# Editing a nanobody against a bacterial RNA-binding protein

The target is a bacterial RNA-binding protein, possibly a single domain of it.

Target sequence: MSKRHKDHQKIGDVLASFVQNSKLEKGLDNVRVERAWRECMGNGVQNYTNSLKLHNRTLYVSLSSSVLRQELSYGKDKIIAIINEELGKELVAKLILR

Starting nanobody, numbered sequentially along the chain: EVQLVESGGGLVQAGGSLRLSCAASGFHPIILEVDWYRQAPGKQRVVVASIKGSGRTTYSNSVKGRFTISRDNAKNTVYLQMNSLKPEDTAVYYCAALALPLRSWEEYDYWGQGTQVTVSS

In silico complex, binder last:
């Protein structure tokens, strides 16, 4: 998604809008990452996914299967590439499977 | 190993409809994309519709507006709804899946055996 920026606002309005847009953007990024994981990894992986959290460009994924966690660990770079391609931007730099 | 089985082909009159199915069985890798190809007699195999793992779809110009690709993840099946069929749609239709087997993590193409679609005038 292309970045939507401030347009022609007073300085005070720009600061308030910038803070609110940052909060909204982080919330939207989390939803988008969760959707991207579900859609790209498929039902087989999603059924064992307890939760996801994106923090400081690190995606934390809690999995209920230790076997699946091991198998995915060998493909972390591929998973990151797949997720970022779906998102249209490089939101994820690191993947932690727990 | 993944096996793809197409079904739903057959004879239909021009203007008619068919729904093709591509069912995946066996090992459950990450599926990056599923494509429908067709090959008319004496012609090269060409893609007509694609659906990515994300659900995003694309179509060739020759089928856009008439064909719809869709997916049922619960059944591991991809469909091609073909409406307003024309004699030039006559071909063997193949599904192909681009996948990442979890063991190798290298992209691999799986192909079905094909299903014949014949559209009579």
């Amino acid at each position: 998604m292309s970045k939507r920026h401030k347009d022609h606002q007073k300085i005070g309005d720009v600061l308030a809008s910038f803070v609110q847009n940052s909060k909204l953007e982080k919330g939207l990024d989390n939803v988008r990452v969760e959707r991207a994981w579900r859609e790209c990894m498929g039902n087989g992986v999603q059924n064992y996914t307890n939760s996801l959290k994106l923090h400081n460009r690190t995606l934390y994924v809690s999995l209920s299967s230790s076997v699946l966690r091991q198998e995915l660990s060998y493909g972390k770079d591929k998973i990151i590439a797949i997720i970022n391609e779906e998102l249209g931007k490089e939101l994820v730099a690191k993947l932690i499977l727990r | 190993e993944v096996q793809l089985v197409e079904s739903g082909g057959g004879l239909v009159q021009a203007g008619g409809s068919l729904r093709l199915s591509c069912a995946a069985s066996g090992f459950h890798p990450i599926i990056l994309e599923v494509d429908w190809y067709r090959q008319a007699p004496g012609k090269q195999r060409v893609v007509v519709a694609s659906i990515k793992g994300s659900g995003r779809t694309t179509y060739s110009n020759s089928v856009k507006g008439r064909f719809t690709i869709s997916r049922d993840n619960a059944k591991n099946t991809v469909y091609l709804q073909m409406n307003s069929l024309k004699p030039e749609d006559t071909a063997v239709y193949y599904c192909a899946a681009l996948a990442l087997p979890l063991r190798s993590w290298e992209e691999y193409d799986y192909w079905g055996q094909g299903t014949q679609v014949t559209v009579s005038s």

None of these binders has been made or assayed; all structures and outcomes are computed predictions.

## The CDR1 and CDR2 loops

Step 1 makes I30W in the binder's CDR1 and comes out behind the starting design in the prediction. Neither version can be placed reliably on the target, so no contact explains why the large indole fares worse than isoleucine. Ile30 stays.

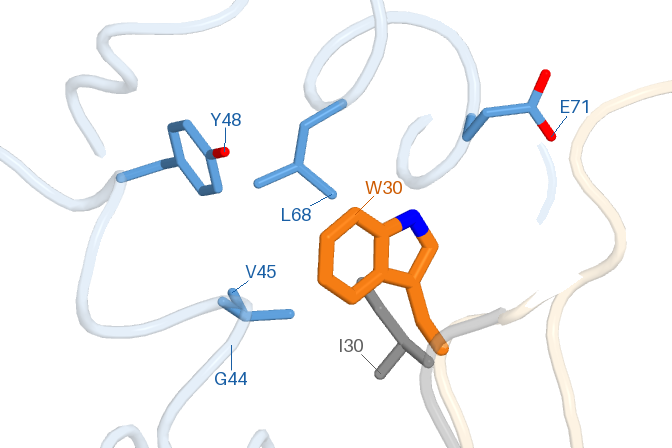
I30W, with the old binder overlaid on the new pose, shows the old side chain in gray, the new in orange, and target Gly44, Val45, Tyr48, Leu68 and Glu71 in blue. Each close-up shows one of several predicted models, with close polar atoms joined by dashes; some don't hold up in repeat predictions, and the text doesn't count them.

Step 2, K52R in CDR2, finishes about level with the start. Where the Lys52 design has no dependable pose, Arg52 is modelled in a salt bridge with target Glu85. The charges suit each other, but the pairing brings no clear predicted gain, and the edit is not kept.

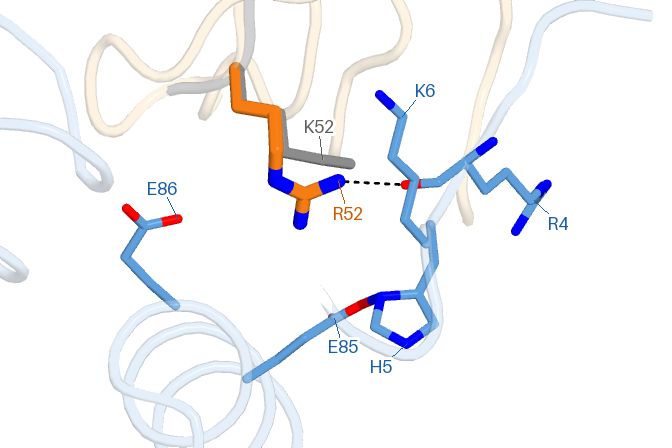
K52R near target Arg4, His5, Lys6, Glu85 and Glu86, with the old binder overlaid on the new pose.

Step 3 tries H28I in CDR1, and the prediction puts it ahead. The previously uncertain complex now has a defined pose, with binder Ile28 resting against target Asn43 and making a backbone hydrogen bond to it. A β-branched side chain restricts the main chain, which may help hold the loop in position for that bond. This design becomes the current lead.

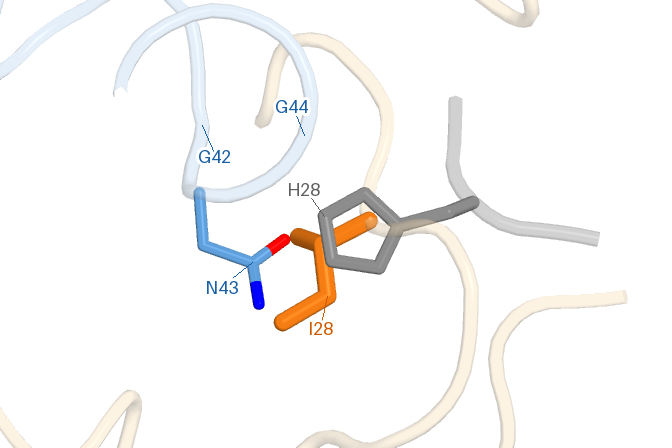
H28I beside target Gly42, Asn43 and Gly44.

Step 4 edits the neighbouring position, F27Y, and comes out neither ahead nor behind. Binder Phe27 lies against target Gly44, whereas tyrosine, with its added hydroxyl, hydrogen-bonds to target Glu71. The pose moves and Ile28 loses its packing against target Asn43, so gain and loss plausibly cancel. Phe27 is retained.

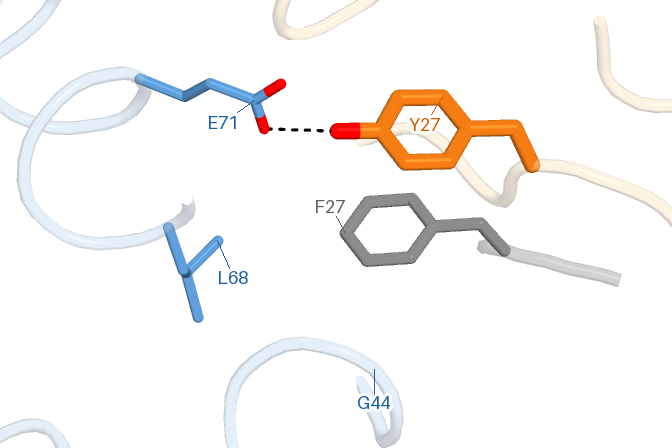
F27Y with target Gly44, Leu68 and Glu71.

## CDR3 and the other loops at the target's helices

Step 5 combines I30K, G53R and W105R, one in each CDR, and falls far behind the current lead. Beforehand, binder Ile30 sits against target Met41 and Ile82, and Gly53 just grazes target Glu86. Binder Trp105 lies across target Leu72, Gly75, Lys78 and Ile79, hydrogen-bonds to the backbone of Glu71, and bonds through its own backbone to Lys78. Afterwards no reliable pose remains. Placing charges on hydrophobic patches is a likely cause, though the blame cannot be assigned to any single edit.

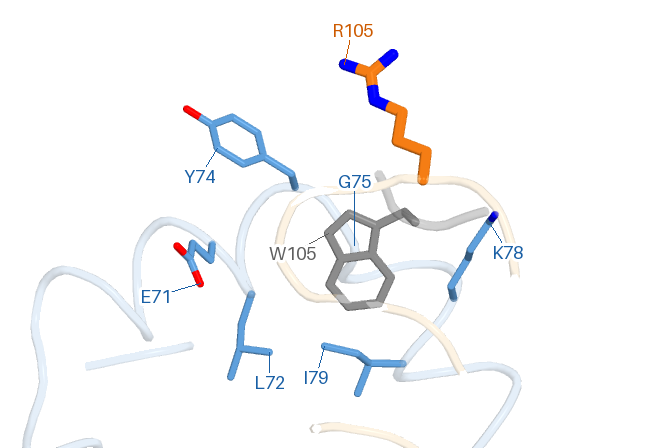
W105R overlaid on the earlier pose, among target Glu71, Leu72, Tyr74, Gly75, Lys78 and Ile79.

Step 6 makes W105Y alone, which also lands far behind in the prediction. Tyrosine is still aromatic and can donate a hydrogen bond, yet the binder no longer settles in a dependable position. Target Gly75, having no side chain, probably leaves a hollow on the helix that the broad indole fills better than a single ring. Trp105 stays.

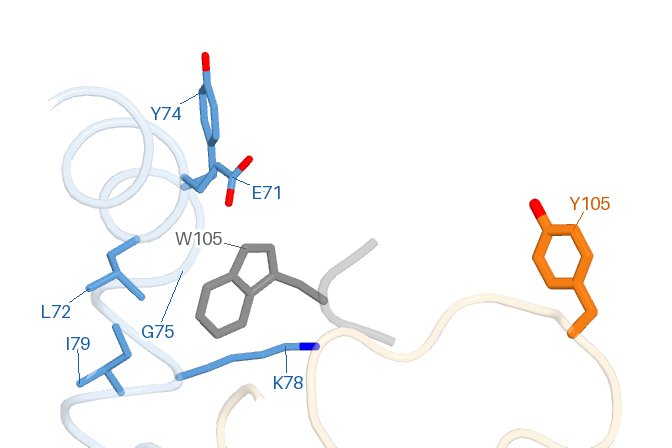
W105Y overlaid on the earlier pose, facing target Glu71, Leu72, Tyr74, Gly75, Lys78 and Ile79.

## CDR2, CDR1 and the target's acidic patch

With step 7, S54G in CDR2, the design comes out far ahead. Serine and glycine both make a backbone hydrogen bond to target Glu86, so the differences lie elsewhere. Binder Arg56 gains a salt bridge to target Glu85 and binder Leu100 meets target Lys78, while framework Arg71 gives up its bridge to target Glu39. Glycine allows backbone angles that serine disfavors, and may let the loop turn Arg56 toward the acidic patch. The current lead now carries H28I and S54G.

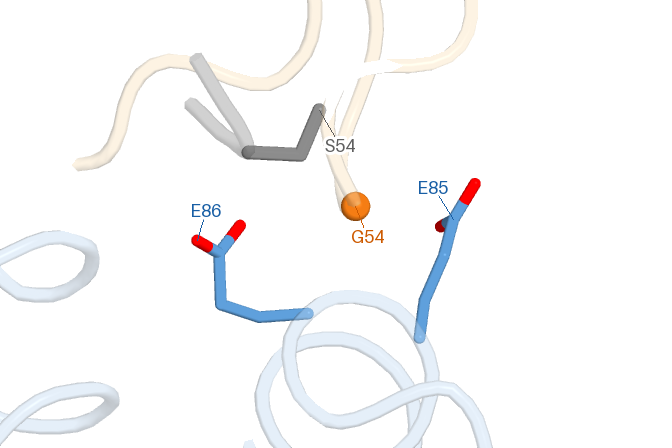
S54G next to target Glu85 and Glu86.

Step 8 brings I28L in CDR1 together with G53T and T58D in CDR2, and the prediction places it far behind. Ile28 packs against target Asn43 and holds it through backbone hydrogen bonds; Leu28 keeps no lasting contact, and binder Gly26 loses its own bond to Asn43. Thr53 reaches target Cys40, where glycine only brushes Glu85 and Glu86, and position 58 stays off the target. The loosened CDR1 is a plausible cause, but the edits are not separated. All are dropped.

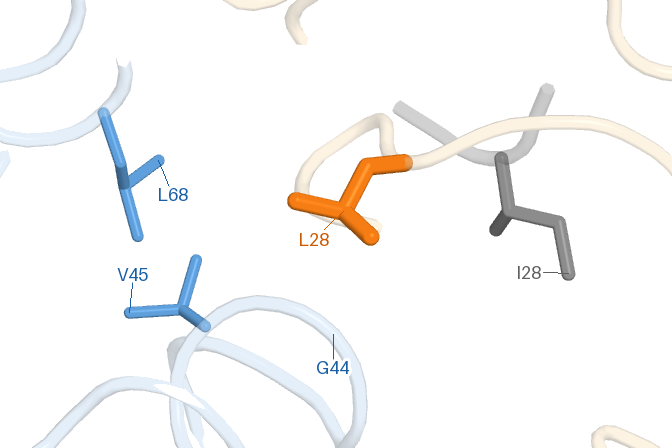
I28L near target Gly44, Val45 and Leu68, with the old binder overlaid on the new pose.

Step 9, V34T at the end of CDR1, comes out behind. Neither residue makes a persistent contact with the target, yet binder Arg56 loses its salt bridge to target Glu85, and binder Asn73 its hydrogen bond to target Glu39. Threonine has valine's shape with a hydroxyl in place of a methyl, so it may disturb the internal packing that supports the loops. Val34 is kept.

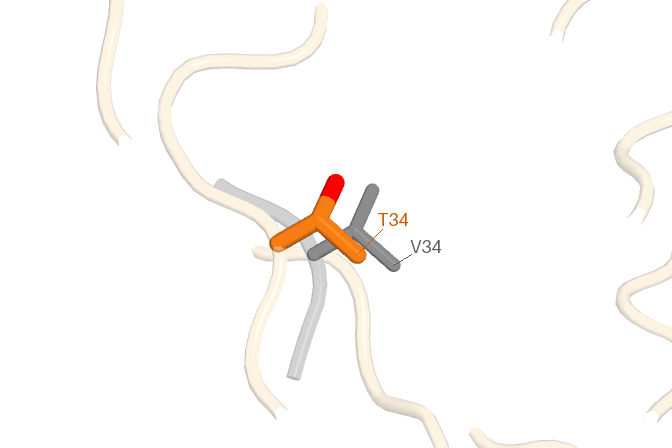
V34T, with no target residue close enough to be drawn.

## CDR3 and CDR2 near target Glu71 and Glu85

Step 10 joins K52R in CDR2 with L98D and L102V in CDR3, and moves ahead in the prediction. Lys52 has no regular partner on the target, while Arg52 forms a salt bridge with Glu85. Val102 rests on target Leu72 as leucine does, position 98 stays out of contact, and binder Leu100 leaves target Lys78. The new bridge is an appealing explanation, but K52R alone is neutral in the starting design, so the credit belongs to the set. All three edits enter the current lead.

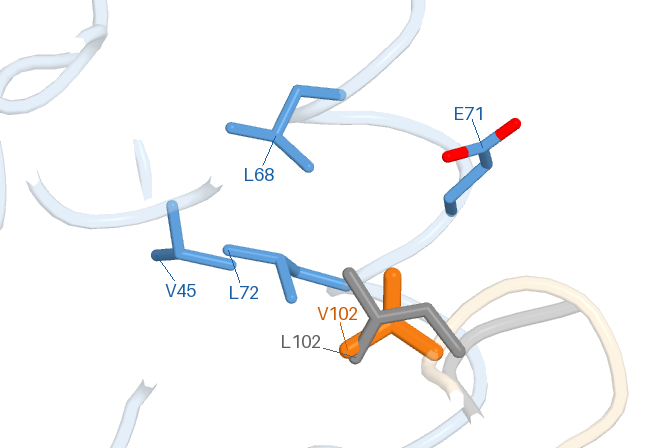
L102V with target Val45, Leu68, Glu71 and Leu72.

Step 11 makes R103S in CDR3 and comes out ahead. Binder Arg103 has a salt bridge with target Glu71, which the small serine only skims, so the contacts do not explain the gain. Perhaps holding a long, flexible, charged side chain there costs more than the bridge returns. Ser103 is carried forward.

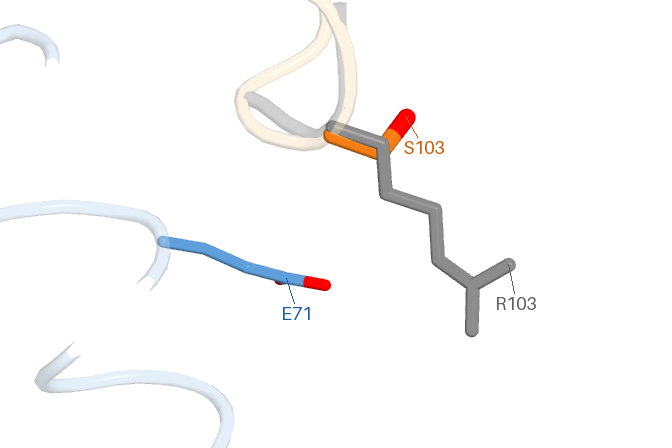
R103S beside target Glu71.

In step 12, G53R in CDR2 with V102I and S103E in CDR3 leaves the design far behind. Arg53 presses against target Cys40, Ile82, Glu85 and Glu86, where glycine makes only glancing contact, and binder Arg56 loses its bridge to Glu85. Ile102 still meets target Leu72, and Glu103, like serine, hardly reaches target Glu71. Crowding in CDR2 or repulsion between the glutamates could be responsible. None of the edits is kept.

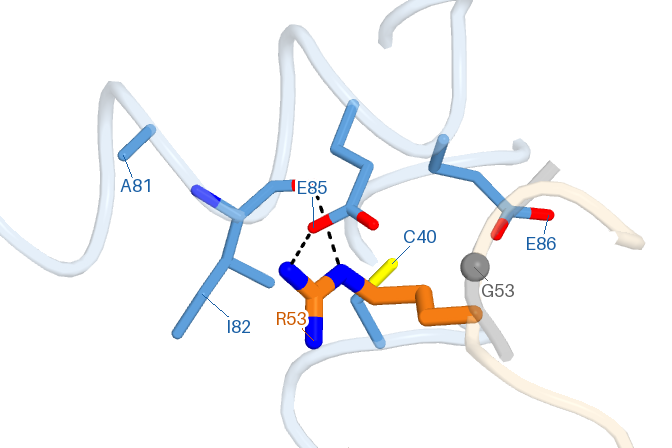
G53R among target Cys40, Ala81, Ile82, Glu85 and Glu86.

Step 13 tries D109L near the end of CDR3, and the prediction puts it far behind. Binder Asp109 has no stable contact with the target, yet with leucine the pose becomes uncertain. No lost contact at this position accounts for that; the aspartate may help shape the loop that presents Trp105. Asp109 stays.

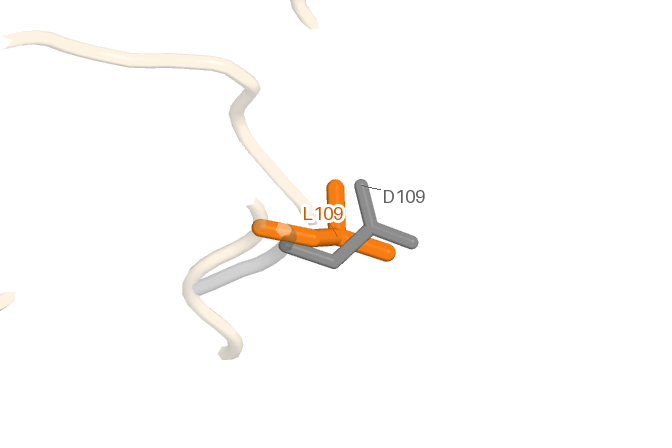
D109L overlaid on the earlier pose, with no target residue near enough to be drawn.

## Backbone contacts at target Asn43 and Glu86

Step 14, I28F in CDR1, trails the current lead by a wide margin. Ile28 has its packing and backbone hydrogen bonds at target Asn43, while the Phe28 design cannot be placed with any certainty. Hydrophobicity alone seems insufficient here, and the ring may be too bulky for the site.

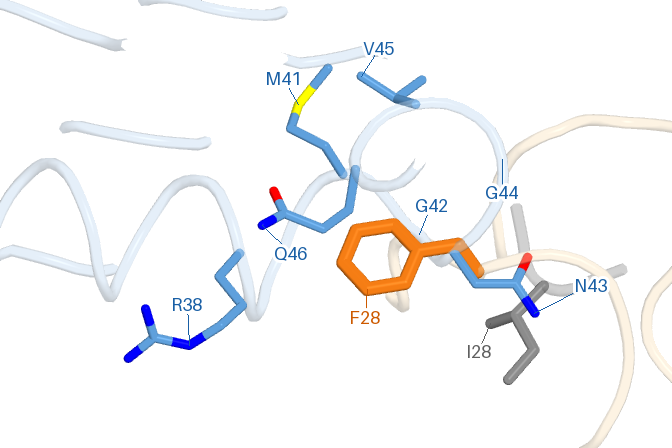
I28F overlaid on the earlier pose, near target Arg38 and the stretch from Met41 to Gln46.

Step 15 makes I28R and comes out far behind. Arg28 lies against target Gly44 instead of Asn43, and the binder shifts. Its Gly26 loses the bond to target Asn43, Phe27 leaves target Gly44, and Ile30 leaves target Ile82. A new salt bridge from binder Arg71 to target Glu39 apparently cannot make up for the displaced loop.

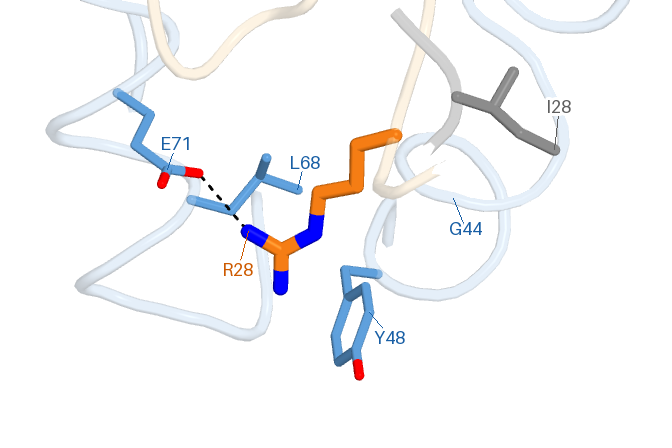
I28R near target Gly44, Tyr48, Leu68 and Glu71, with the old binder overlaid on the new pose.

Step 16 restores the original CDR2 residue with G54S, and the design drops far behind in the prediction. Ser54 leans on target Glu85 in place of glycine's backbone bond to Glu86, and binder Arg56 loses its bridge to Glu85. That bridge arrives with glycine in step 7 and departs with it here, supporting the idea that Gly54 sets the loop's shape. Glycine is retained.

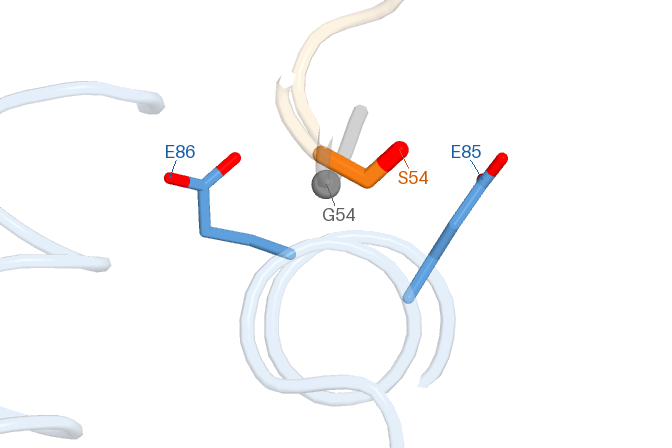
G54S next to target Glu85 and Glu86.

Step 17 is another reversion, I28H, and it finishes far behind. Histidine keeps none of isoleucine's hold on target Asn43 and finds no lasting partner. The pose moves, and binder Gly26, Phe27 and Ile30 lose the same contacts as in step 15. Binder Arg71 gains a bridge to target Glu39 and Val102 reaches target Glu71, without offsetting the loss.

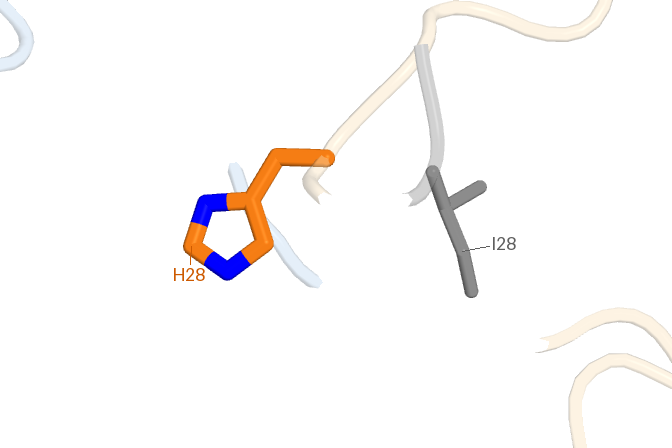
I28H, with the old binder overlaid on the new pose and no target residue close enough to be drawn.

Step 18 tries I28N, which comes out far behind as well. Asn28 rests on target Gly44 instead of Asn43 in an altered pose. Binder Arg71 pairs with target Glu39 and Asn73 makes a backbone bond to target Asn43, but binder Gly26, Phe27 and Gly54 lose their contacts with target Asn43, Gly44 and Glu86, respectively. Asparagine is not bulky, so size alone is unlikely to explain this position; isoleucine's nonpolar, β-branched shape better fits the whole series. Ile28 stays.

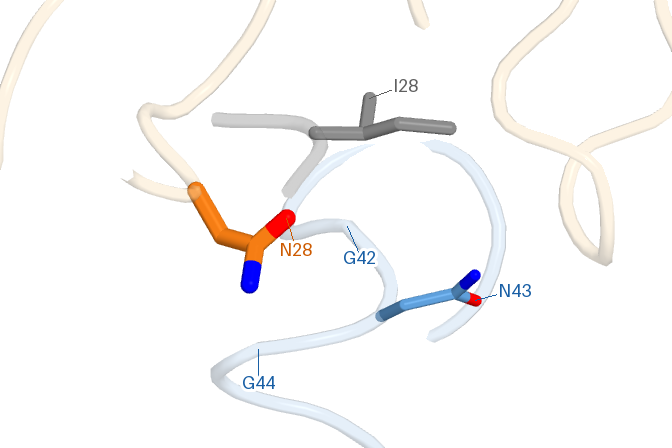
I28N beside target Gly42, Asn43 and Gly44.

## The whole interface

The best design is the lead from step 11, carrying H28I, K52R, S54G, L98D, L102V and R103S. It comes out far ahead of the start in the prediction, with a confidently modelled interface.

Final sequence: EVQLVESGGGLVQAGGSLRLSCAASGFIPIILEVDWYRQAPGKQRVVVASIRGGGRTTYSNSVKGRFTISRDNAKNTVYLQMNSLKPEDTAVYYCAADALPVSSWEEYDYWGQGTQVTVSS

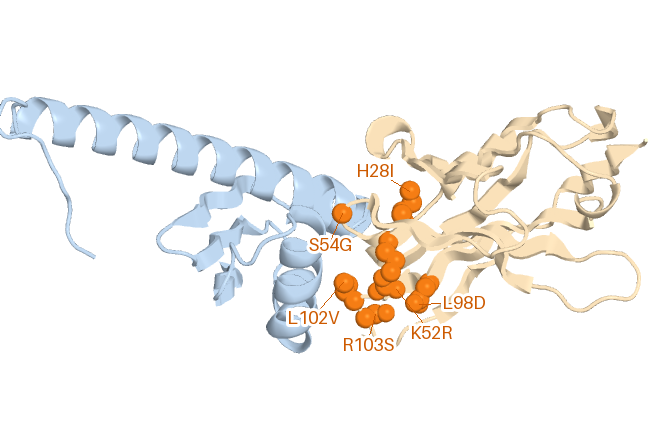
The final complex, with the target in pale blue, the binder in pale orange, and side chains that differ from the start as orange spheres.

The predictions favor a binder that covers the nonpolar parts of the target's helices with well-fitted hydrophobic side chains. Binder Trp105 spans target Leu72, Tyr74, Gly75, Lys78 and Ile79, and tyrosine is no substitute. Binder Val102 meets target Leu72, Ile30 covers target Met41 and Ile82, and Leu32 adds to the packing at Ile82. Isoleucine is the preferred residue among those tried at binder position 28, where it and Gly26 bond through their backbones to target Asn43 while Phe27 rests on target Gly44.

At the acidic patch, the predictions favor arginines and a flexible turn. Binder Arg52 and Arg56 pair with target Glu85, while framework Arg71 and the Gly54 backbone engage target Glu86. Framework Asn73 adds a hydrogen bond to target Glu39. A salt bridge is not always an advantage, since serine outperforms arginine at binder position 103.

The predictions disfavor the tested replacements of binder Ile28, Gly54 and Trp105, and polarity changes at Val34 and Asp109, even though those two make no regular contact with the target. Charges at binder positions 30 and 105, larger residues at 53 and an acid at 103 also look best avoided, though that evidence comes only from combined edits.